The target is a CBS domain-containing protein from Actinomycetes.

Target sequence: MTTARELMTSPAQCLSPDDTLVDAAKQLAQHDVGSMPVLENGRLVGVLTDRDIVVNGIAKGVDPASCSVRDVATRDVVCVDVDDDASVVAKVLADNQIRRVPVLDGDEVVGIVAQADVAVQMDVSTVGETVGAISEE

Starting nanobody, numbered sequentially along the chain: QLQLVESGGGLVQAGGSMRLSCAASGSIRYIPMGWHRQAPGKQRELVAAIRYEGTYYDDSVKGRFTISRDNTKNTVYLQMNSLKVEDTAVYYCARSYKINSPPLYWGQGTQVTVSS

Modelled complex:
């Protein structure tokens, strides 16, 4: 069975809690992603989305050049284990309505799986088979 | 997948207390975990869940049960106080990801029997 270890992109692109919202926005833009994990001393402490920056930062009148990721990031992280099957990863992504999920080996973030990575890998593994109701292949 | 092994069940008098344990084969620090139960003739139901930040309790157990974890032992606990006969069930440890969705996988279960 294909696992998160085989699906993931490594190394994970991550933010520091001490980055400013401007720094974080630049990183999100540079990597063309809507979210990034936040690591402190190698440990996952949160996730920051572009929506967090807009809704919890800018909309509340903070100065994005001085406000830190720590003050805005979502601390209730969703993640998967490196040995979770692809089907488990797909279900976690779908049921939490997220497109990217950090992959953990123990307490360490070792990669990221995007929804596209799961869809592409399942097509390769099941040539000619259509999976799920909304898979765009 | 994590291997989940429940323990601590058994027979207890109504009004008594019991603690269930669920030992996981790996880290559970960032993984949502839950306790579910299945009473005779009923469907399995969520009792309590714990996430990285936050807990959930079914209304029938709120104030009587406490879910907790020890990340250094990779163990989730369910402390059950003021037990009622209605709490009699097989209790399952599970990897949960969302309160209103079926868990991803389960342990083997442990029987809790509350006598009047």

All structures and binding outcomes here are computed, and none has been measured.

## Round 1: R29Q

Does R29Q, in CDR1, make this nanobody a better binder? No, it is predicted to be a worse one, so the starting design remains the parent sequence, the best so far. Glutamine removes a positive charge, but neither version can be placed reliably on the target, so contacts cannot explain the loss.

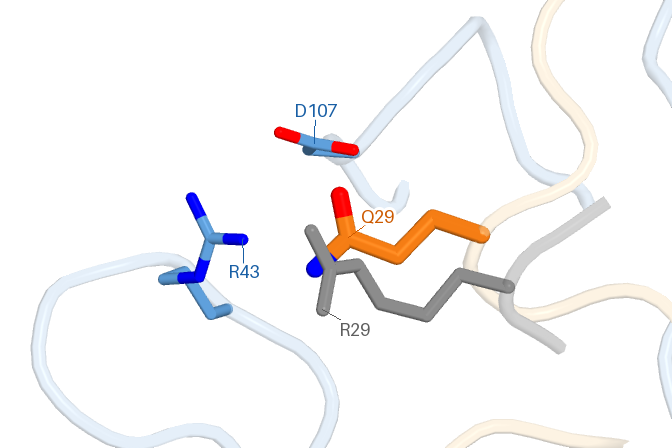
R29Q is shown with target R43 and D107, the old side chain in gray, the new one in orange and target residues in blue. In every panel, a dashed line is a polar contact in that particular model; the discussion ignores those that don't recur across predictions.

## Round 2: I31F

How should I31F rank against the parent sequence? Far above it in predicted binding, and the swap is carried forward. The nanobody now takes up a defined position, with F31 in CDR1 resting against target C79, V80, D81 and L104. The broad aromatic ring probably covers this largely nonpolar patch better than isoleucine does.

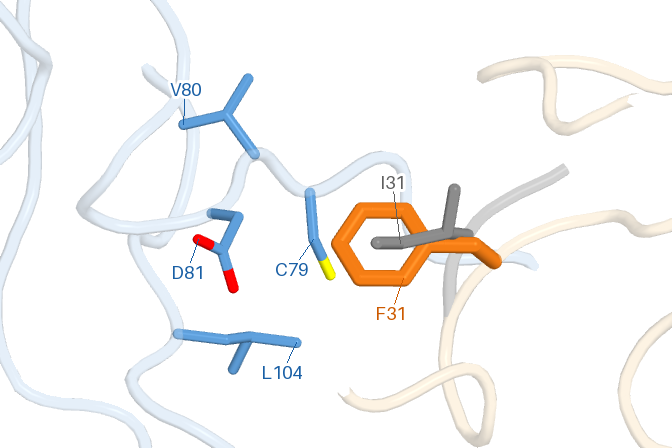
I31F is shown with target C79, V80, D81 and L104.

## Round 3: F31R+L104F

Would F31R+L104F hurt how the nanobody sticks to the target? Yes, it is predicted to hurt, and neither swap is kept. Binder R31 still touches target L104, forms a salt bridge with D81 and hydrogen bonds to the G106 backbone, but gives up the ring's contacts with C79 and V80. In CDR3, the binder's own L104 meets target K91, while phenylalanine also reaches V88 and V92. New contacts evidently need not repay lost ones, though either swap could be responsible.

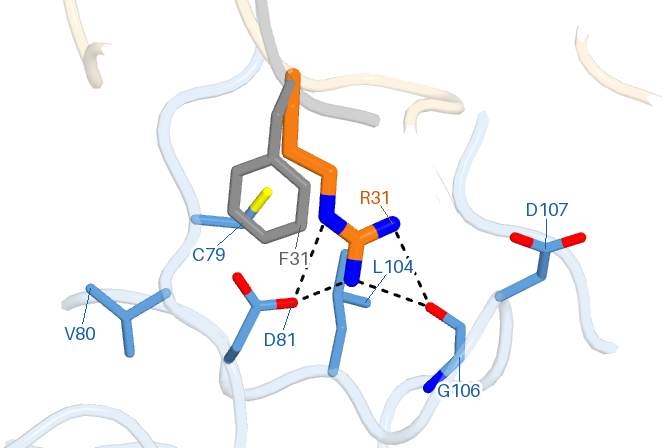
F31R is shown with target C79, V80, D81, L104 and G106.

## Round 4: R51I

Is the R51I variant a poorer binder than the parent sequence? Yes, it is modelled as poorer and is set aside. In CDR2, R51 forms a salt bridge with target D76 and a hydrogen bond to the V77 backbone. Isoleucine can supply neither and finds no lasting contact, which suggests that this position needs a long, positively charged side chain.

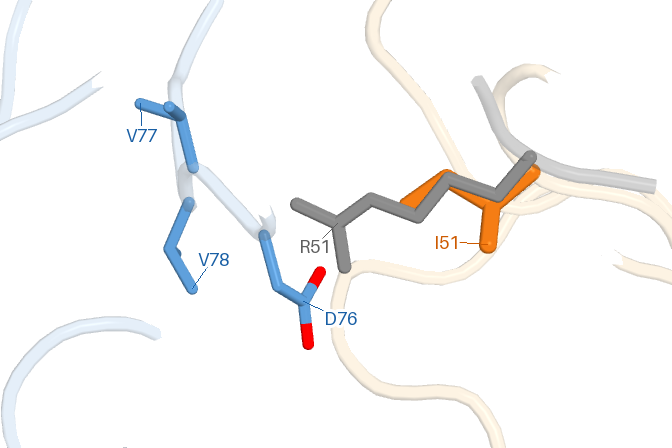
R51I is shown with target D76, V77 and V78.

## Round 5: Y52L

Does the Y52L variant bind less well than the parent sequence? No, it is predicted to bind far better and becomes the new parent sequence. Y52 in CDR2 only grazes target R75, D76 and V77, and leucine has no consistent partner at all. Elsewhere, binder Y97 gains a backbone hydrogen bond to target N96, while binder R95 loses its salt bridge with target D84. Removing a bulky, poorly engaged ring may let the loops settle, but the contacts do not account for so large a gain.

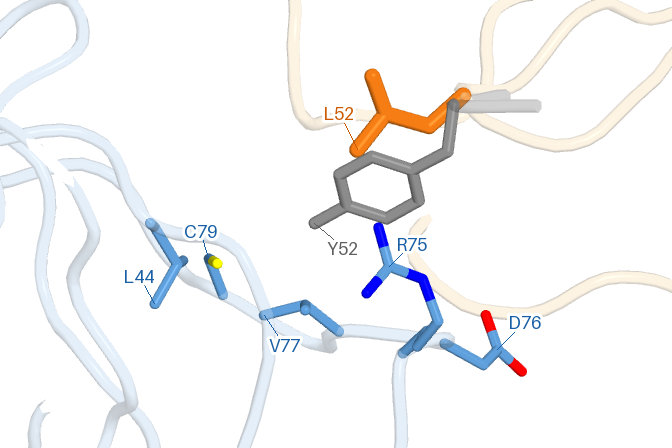
Y52L is shown with target R75, D76 and V77.

## Round 6: Y30N

Is Y30N a gain, a loss or a wash? A large predicted loss, so tyrosine stays. Y30 in CDR1 lies against target L44, L104 and D107 and hydrogen bonds to the L44 backbone. Asparagine still touches target L104 and hydrogen bonds to D107, but seems too short to reach L44. Nearby, binder S27 loses its own hydrogen bond to target D107.

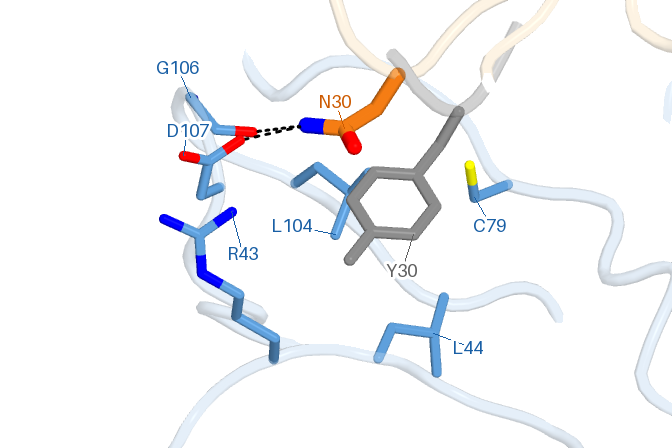
Y30N is shown with target L44, L104 and D107.

## Round 7: Y30H+E53W

Does Y30H+E53W make a better binder? No, the prediction is a far worse one, and both swaps are dropped. Of the tyrosine's partners, binder H30 retains only target L104. In CDR2, E53 lies against target R75, whereas tryptophan lies against D76. Losing the hold on target L44 is a plausible cost, as with asparagine, but the effects of the two swaps cannot be separated.

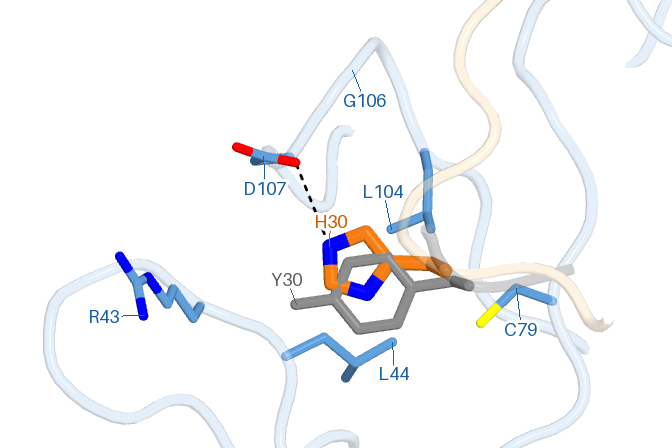
Y30H is shown with target L44, L104 and D107.

## Round 8: R29G+F31M

Where should R29G+F31M rank against the parent sequence? Far below it in computed binding, so it goes no further. Binder R29 forms a salt bridge with target D107, despite sitting near the like charge of target R43, while glycine merely brushes G106. Binder M31 keeps the contacts with target C79, V80 and L104 but loses D81. The missing charge, a more flexible CDR1 and the missing ring could all contribute.

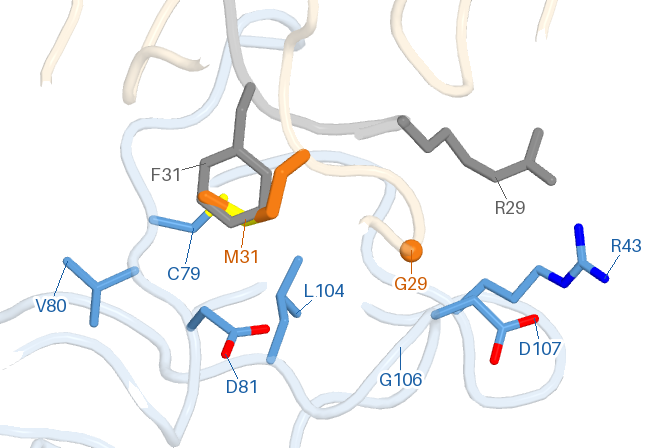
R29G+F31M is shown with target R43, C79, V80, D81, L104, G106 and D107.

## Round 9: Y97H

Would Y97H weaken the nanobody's hold? No, it is expected to have no real effect, and the parent sequence stands. Y97 in CDR3 spreads across target C79, V80, V88 and V92, with a hydrogen bond to D84 and a backbone hydrogen bond to N96. Histidine instead sits against target V92 and D95 and hydrogen bonds to D95, while binder R95 regains its salt bridge with target D84. These polar contacts may offset the lost packing.

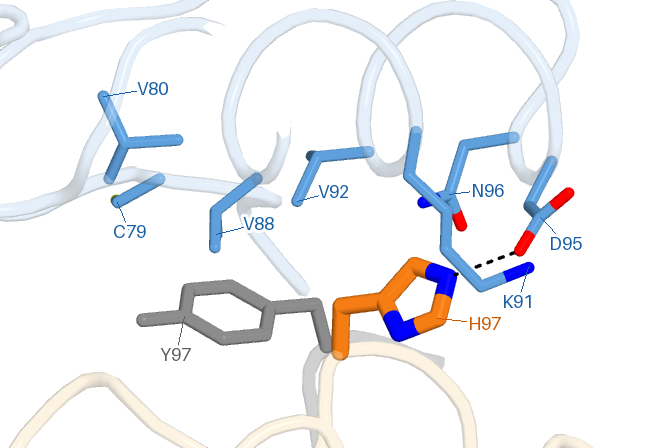
Y97H is shown with target C79, V80, V88, V92, D95 and N96.

## Round 10: Y30I

Is the Y30I variant a poorer binder than the parent sequence? Yes, it is predicted to be far poorer and is not kept. Isoleucine touches target C79 and L104 but loses the tyrosine's contacts with L44 and D107. Neighboring binder F31 also slips off target L104. Nonpolar character alone appears insufficient here, perhaps because isoleucine has neither tyrosine's reach nor its hydroxyl.

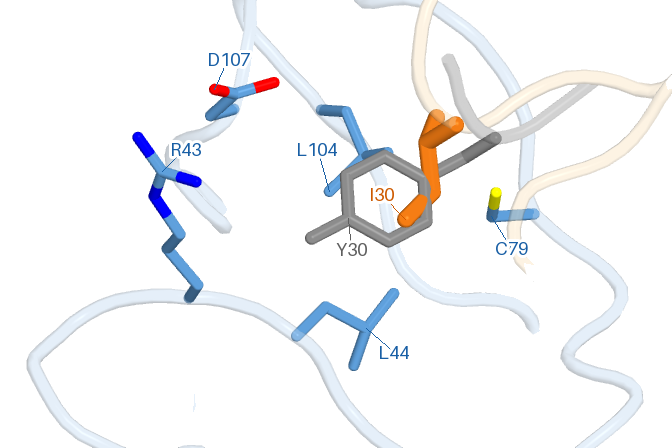
Y30I is shown with target L44, C79, L104 and D107.

## Round 11: R29S+K98N

Does the R29S+K98N variant bind less well? Yes, far less well by prediction, so the parent sequence is unchanged. Binder S29 offers target D107 a hydrogen bond in place of a salt bridge. In CDR3, K98 hydrogen bonds to the target D95 backbone and touches N96, whereas asparagine touches and hydrogen bonds to N96. Each swap removes a positive charge facing an acidic surface, so either could be costly.

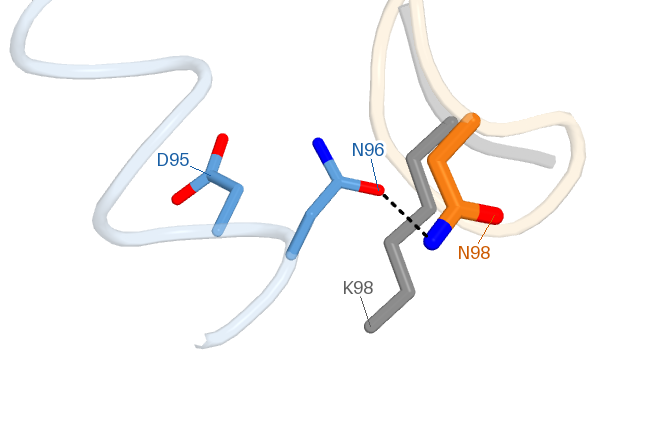
K98N is shown with target D95 and N96.

## Round 12: R51H+L104D

Gain, loss or wash for R51H+L104D? A large computed loss, and neither swap is retained. Binder H51 reduces the salt bridge with target D76 to a hydrogen bond. Binder D104 loses leucine's contact with target K91 and only skims V88. Weakening a charge pair and placing a carboxylate beside nonpolar helix residues are both plausible penalties, though their shares are unknown.

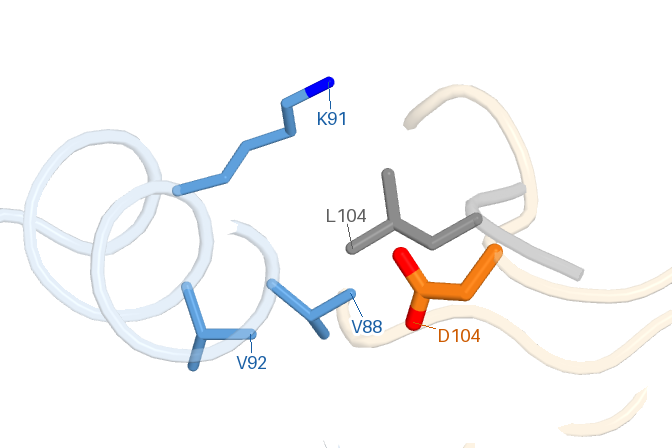
The binder's L104D is shown with target V88, K91 and V92.

## Round 13: R29S

Does R29S alone make a better binder? No, it is modelled as far worse, so arginine stays. Serine again hydrogen bonds to target D107 without arginine's packing or salt bridge. This swap is therefore enough for a large loss, and round 11 tells us little about K98N. Attraction to target D107 seems to outweigh repulsion from R43, consistent with the losses in the glutamine and glycine variants.

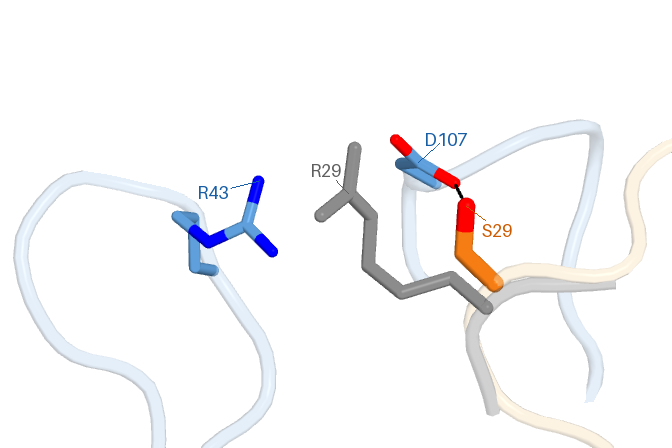
R29S is shown with target R43 and D107.

## Round 14: R51K+Y97S

How should R51K+Y97S rank against the parent sequence? Above it in predicted binding, and both swaps are carried forward. Binder K51 preserves the salt bridge with target D76 and also nestles against it. Binder S97 gives up target C79, V80, D84 and V88, keeps V92 and the backbone hydrogen bond to N96, and adds packing and a hydrogen bond with D95. Binder R95 pairs with target D84 again, and binder Y30 reaches target V77, although binder F31 leaves target L104. Neither swap is tested alone, so the credit belongs to the pair.

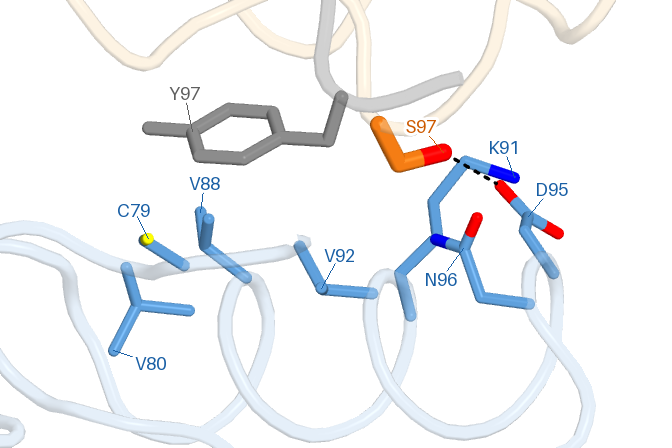
Y97S is shown with target C79, V80, V88, V92, D95 and N96.

## Round 15: E53D

Would E53D hurt binding? No, the prediction is essentially unchanged, and the parent sequence keeps glutamate. Binder E53 now forms a salt bridge with target R75, while the shorter aspartate makes only glancing contact with R75 and D76. That bridge apparently contributes little, as can happen when water competes well for both charges.

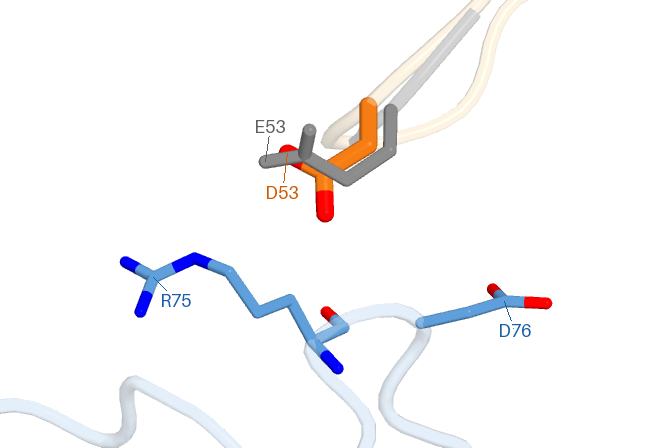
E53D is shown with target R75 and D76.

## Round 16: Y30D

Is the Y30D variant a poorer binder than the parent sequence? Yes, it is predicted to be far poorer and is discarded. Aspartate holds none of the tyrosine's contacts with target L44, V77, L104 and D107. The nanobody shifts on the target, and binder S27 lets go of target G106 and D107. A short, negative side chain probably suits neither the nonpolar patch nor the nearby target D107.

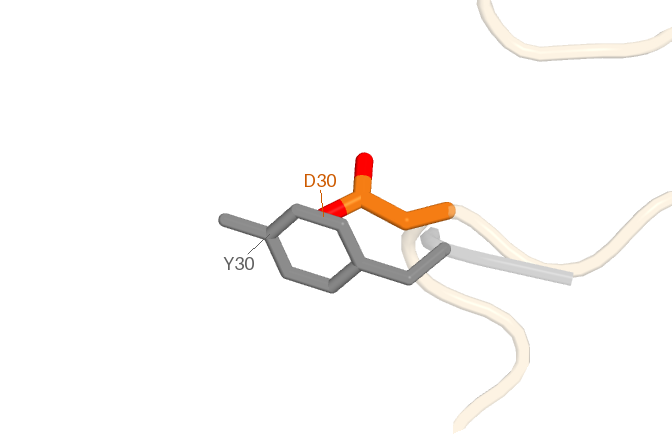
Y30D is shown with the old binder laid onto the new pose and no target residue close enough to draw.

## Round 17: Y30L

Does the Y30L variant bind less well than the parent sequence? Yes, less well by prediction, so tyrosine is retained. Leucine keeps contact with target L44 and L104 but loses V77, D107 and the hydrogen bond to the L44 backbone. It is the only replacement tried here that still touches target L44, which may explain why its penalty is smaller.

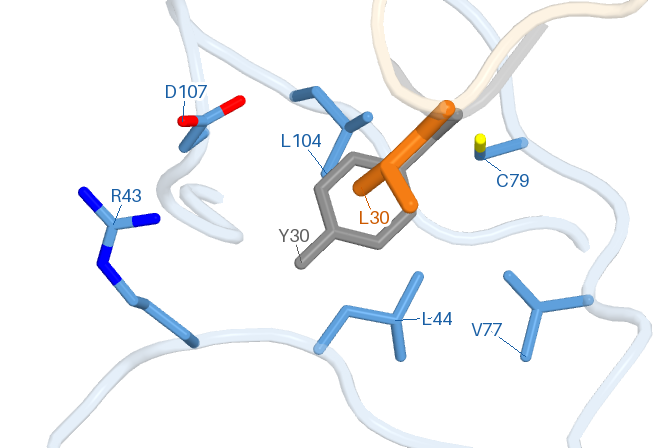
Y30L is shown with target L44, V77, L104 and D107.

## What this target wants

The best design overall comes from round 14 and carries I31F+R51K+Y52L+Y97S. It is predicted to bind far better than the start, with a confidently modelled interface.

Its sequence: QLQLVESGGGLVQAGGSMRLSCAASGSIRYFPMGWHRQAPGKQRELVAAIKLEGTYYDDSVKGRFTISRDNTKNTVYLQMNSLKVEDTAVYYCARSSKINSPPLYWGQGTQVTVSS

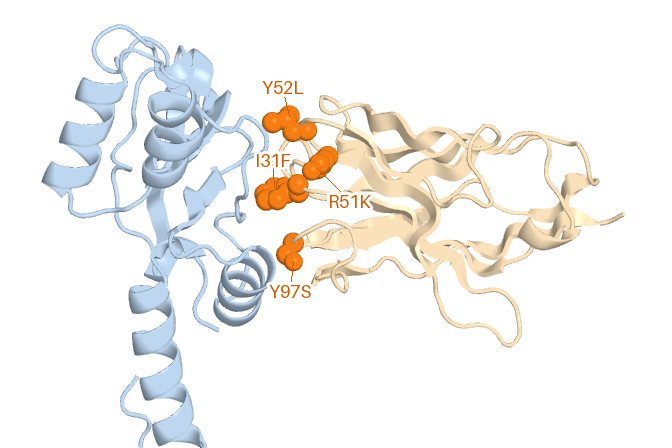
The whole final complex is shown with the target in pale blue, the binder in pale orange and side chains that differ from the start as orange spheres.

The predictions favor a CDR1 that combines positive charge with aromatic rings. Binder R29 pairs with target D107, binder Y30 covers target L44, V77 and L104 while hydrogen bonding to the L44 backbone, and binder F31 covers target C79, V80 and D81.

In CDR2, they favor lysine or arginine at 51, facing target D76, and leucine over tyrosine at 52, while either acidic residue serves at 53. In CDR3, position 97 accepts a smaller polar side chain that hydrogen bonds to target D95. Binder L104 rests against target V88 and K91 and is the cautious choice, since its replacements appear only in paired swaps. The salt bridge from binder R95 to target D84 occurs in better and worse variants alike, making it a poor guide.

The changes to avoid, according to the predictions, are removing the positive charge at binder position 29 or 51 and replacing Y30, especially with a side chain that loses target L44. Giving up the ring at binder position 31 also looks unfavorable, even when new polar contacts appear in its place.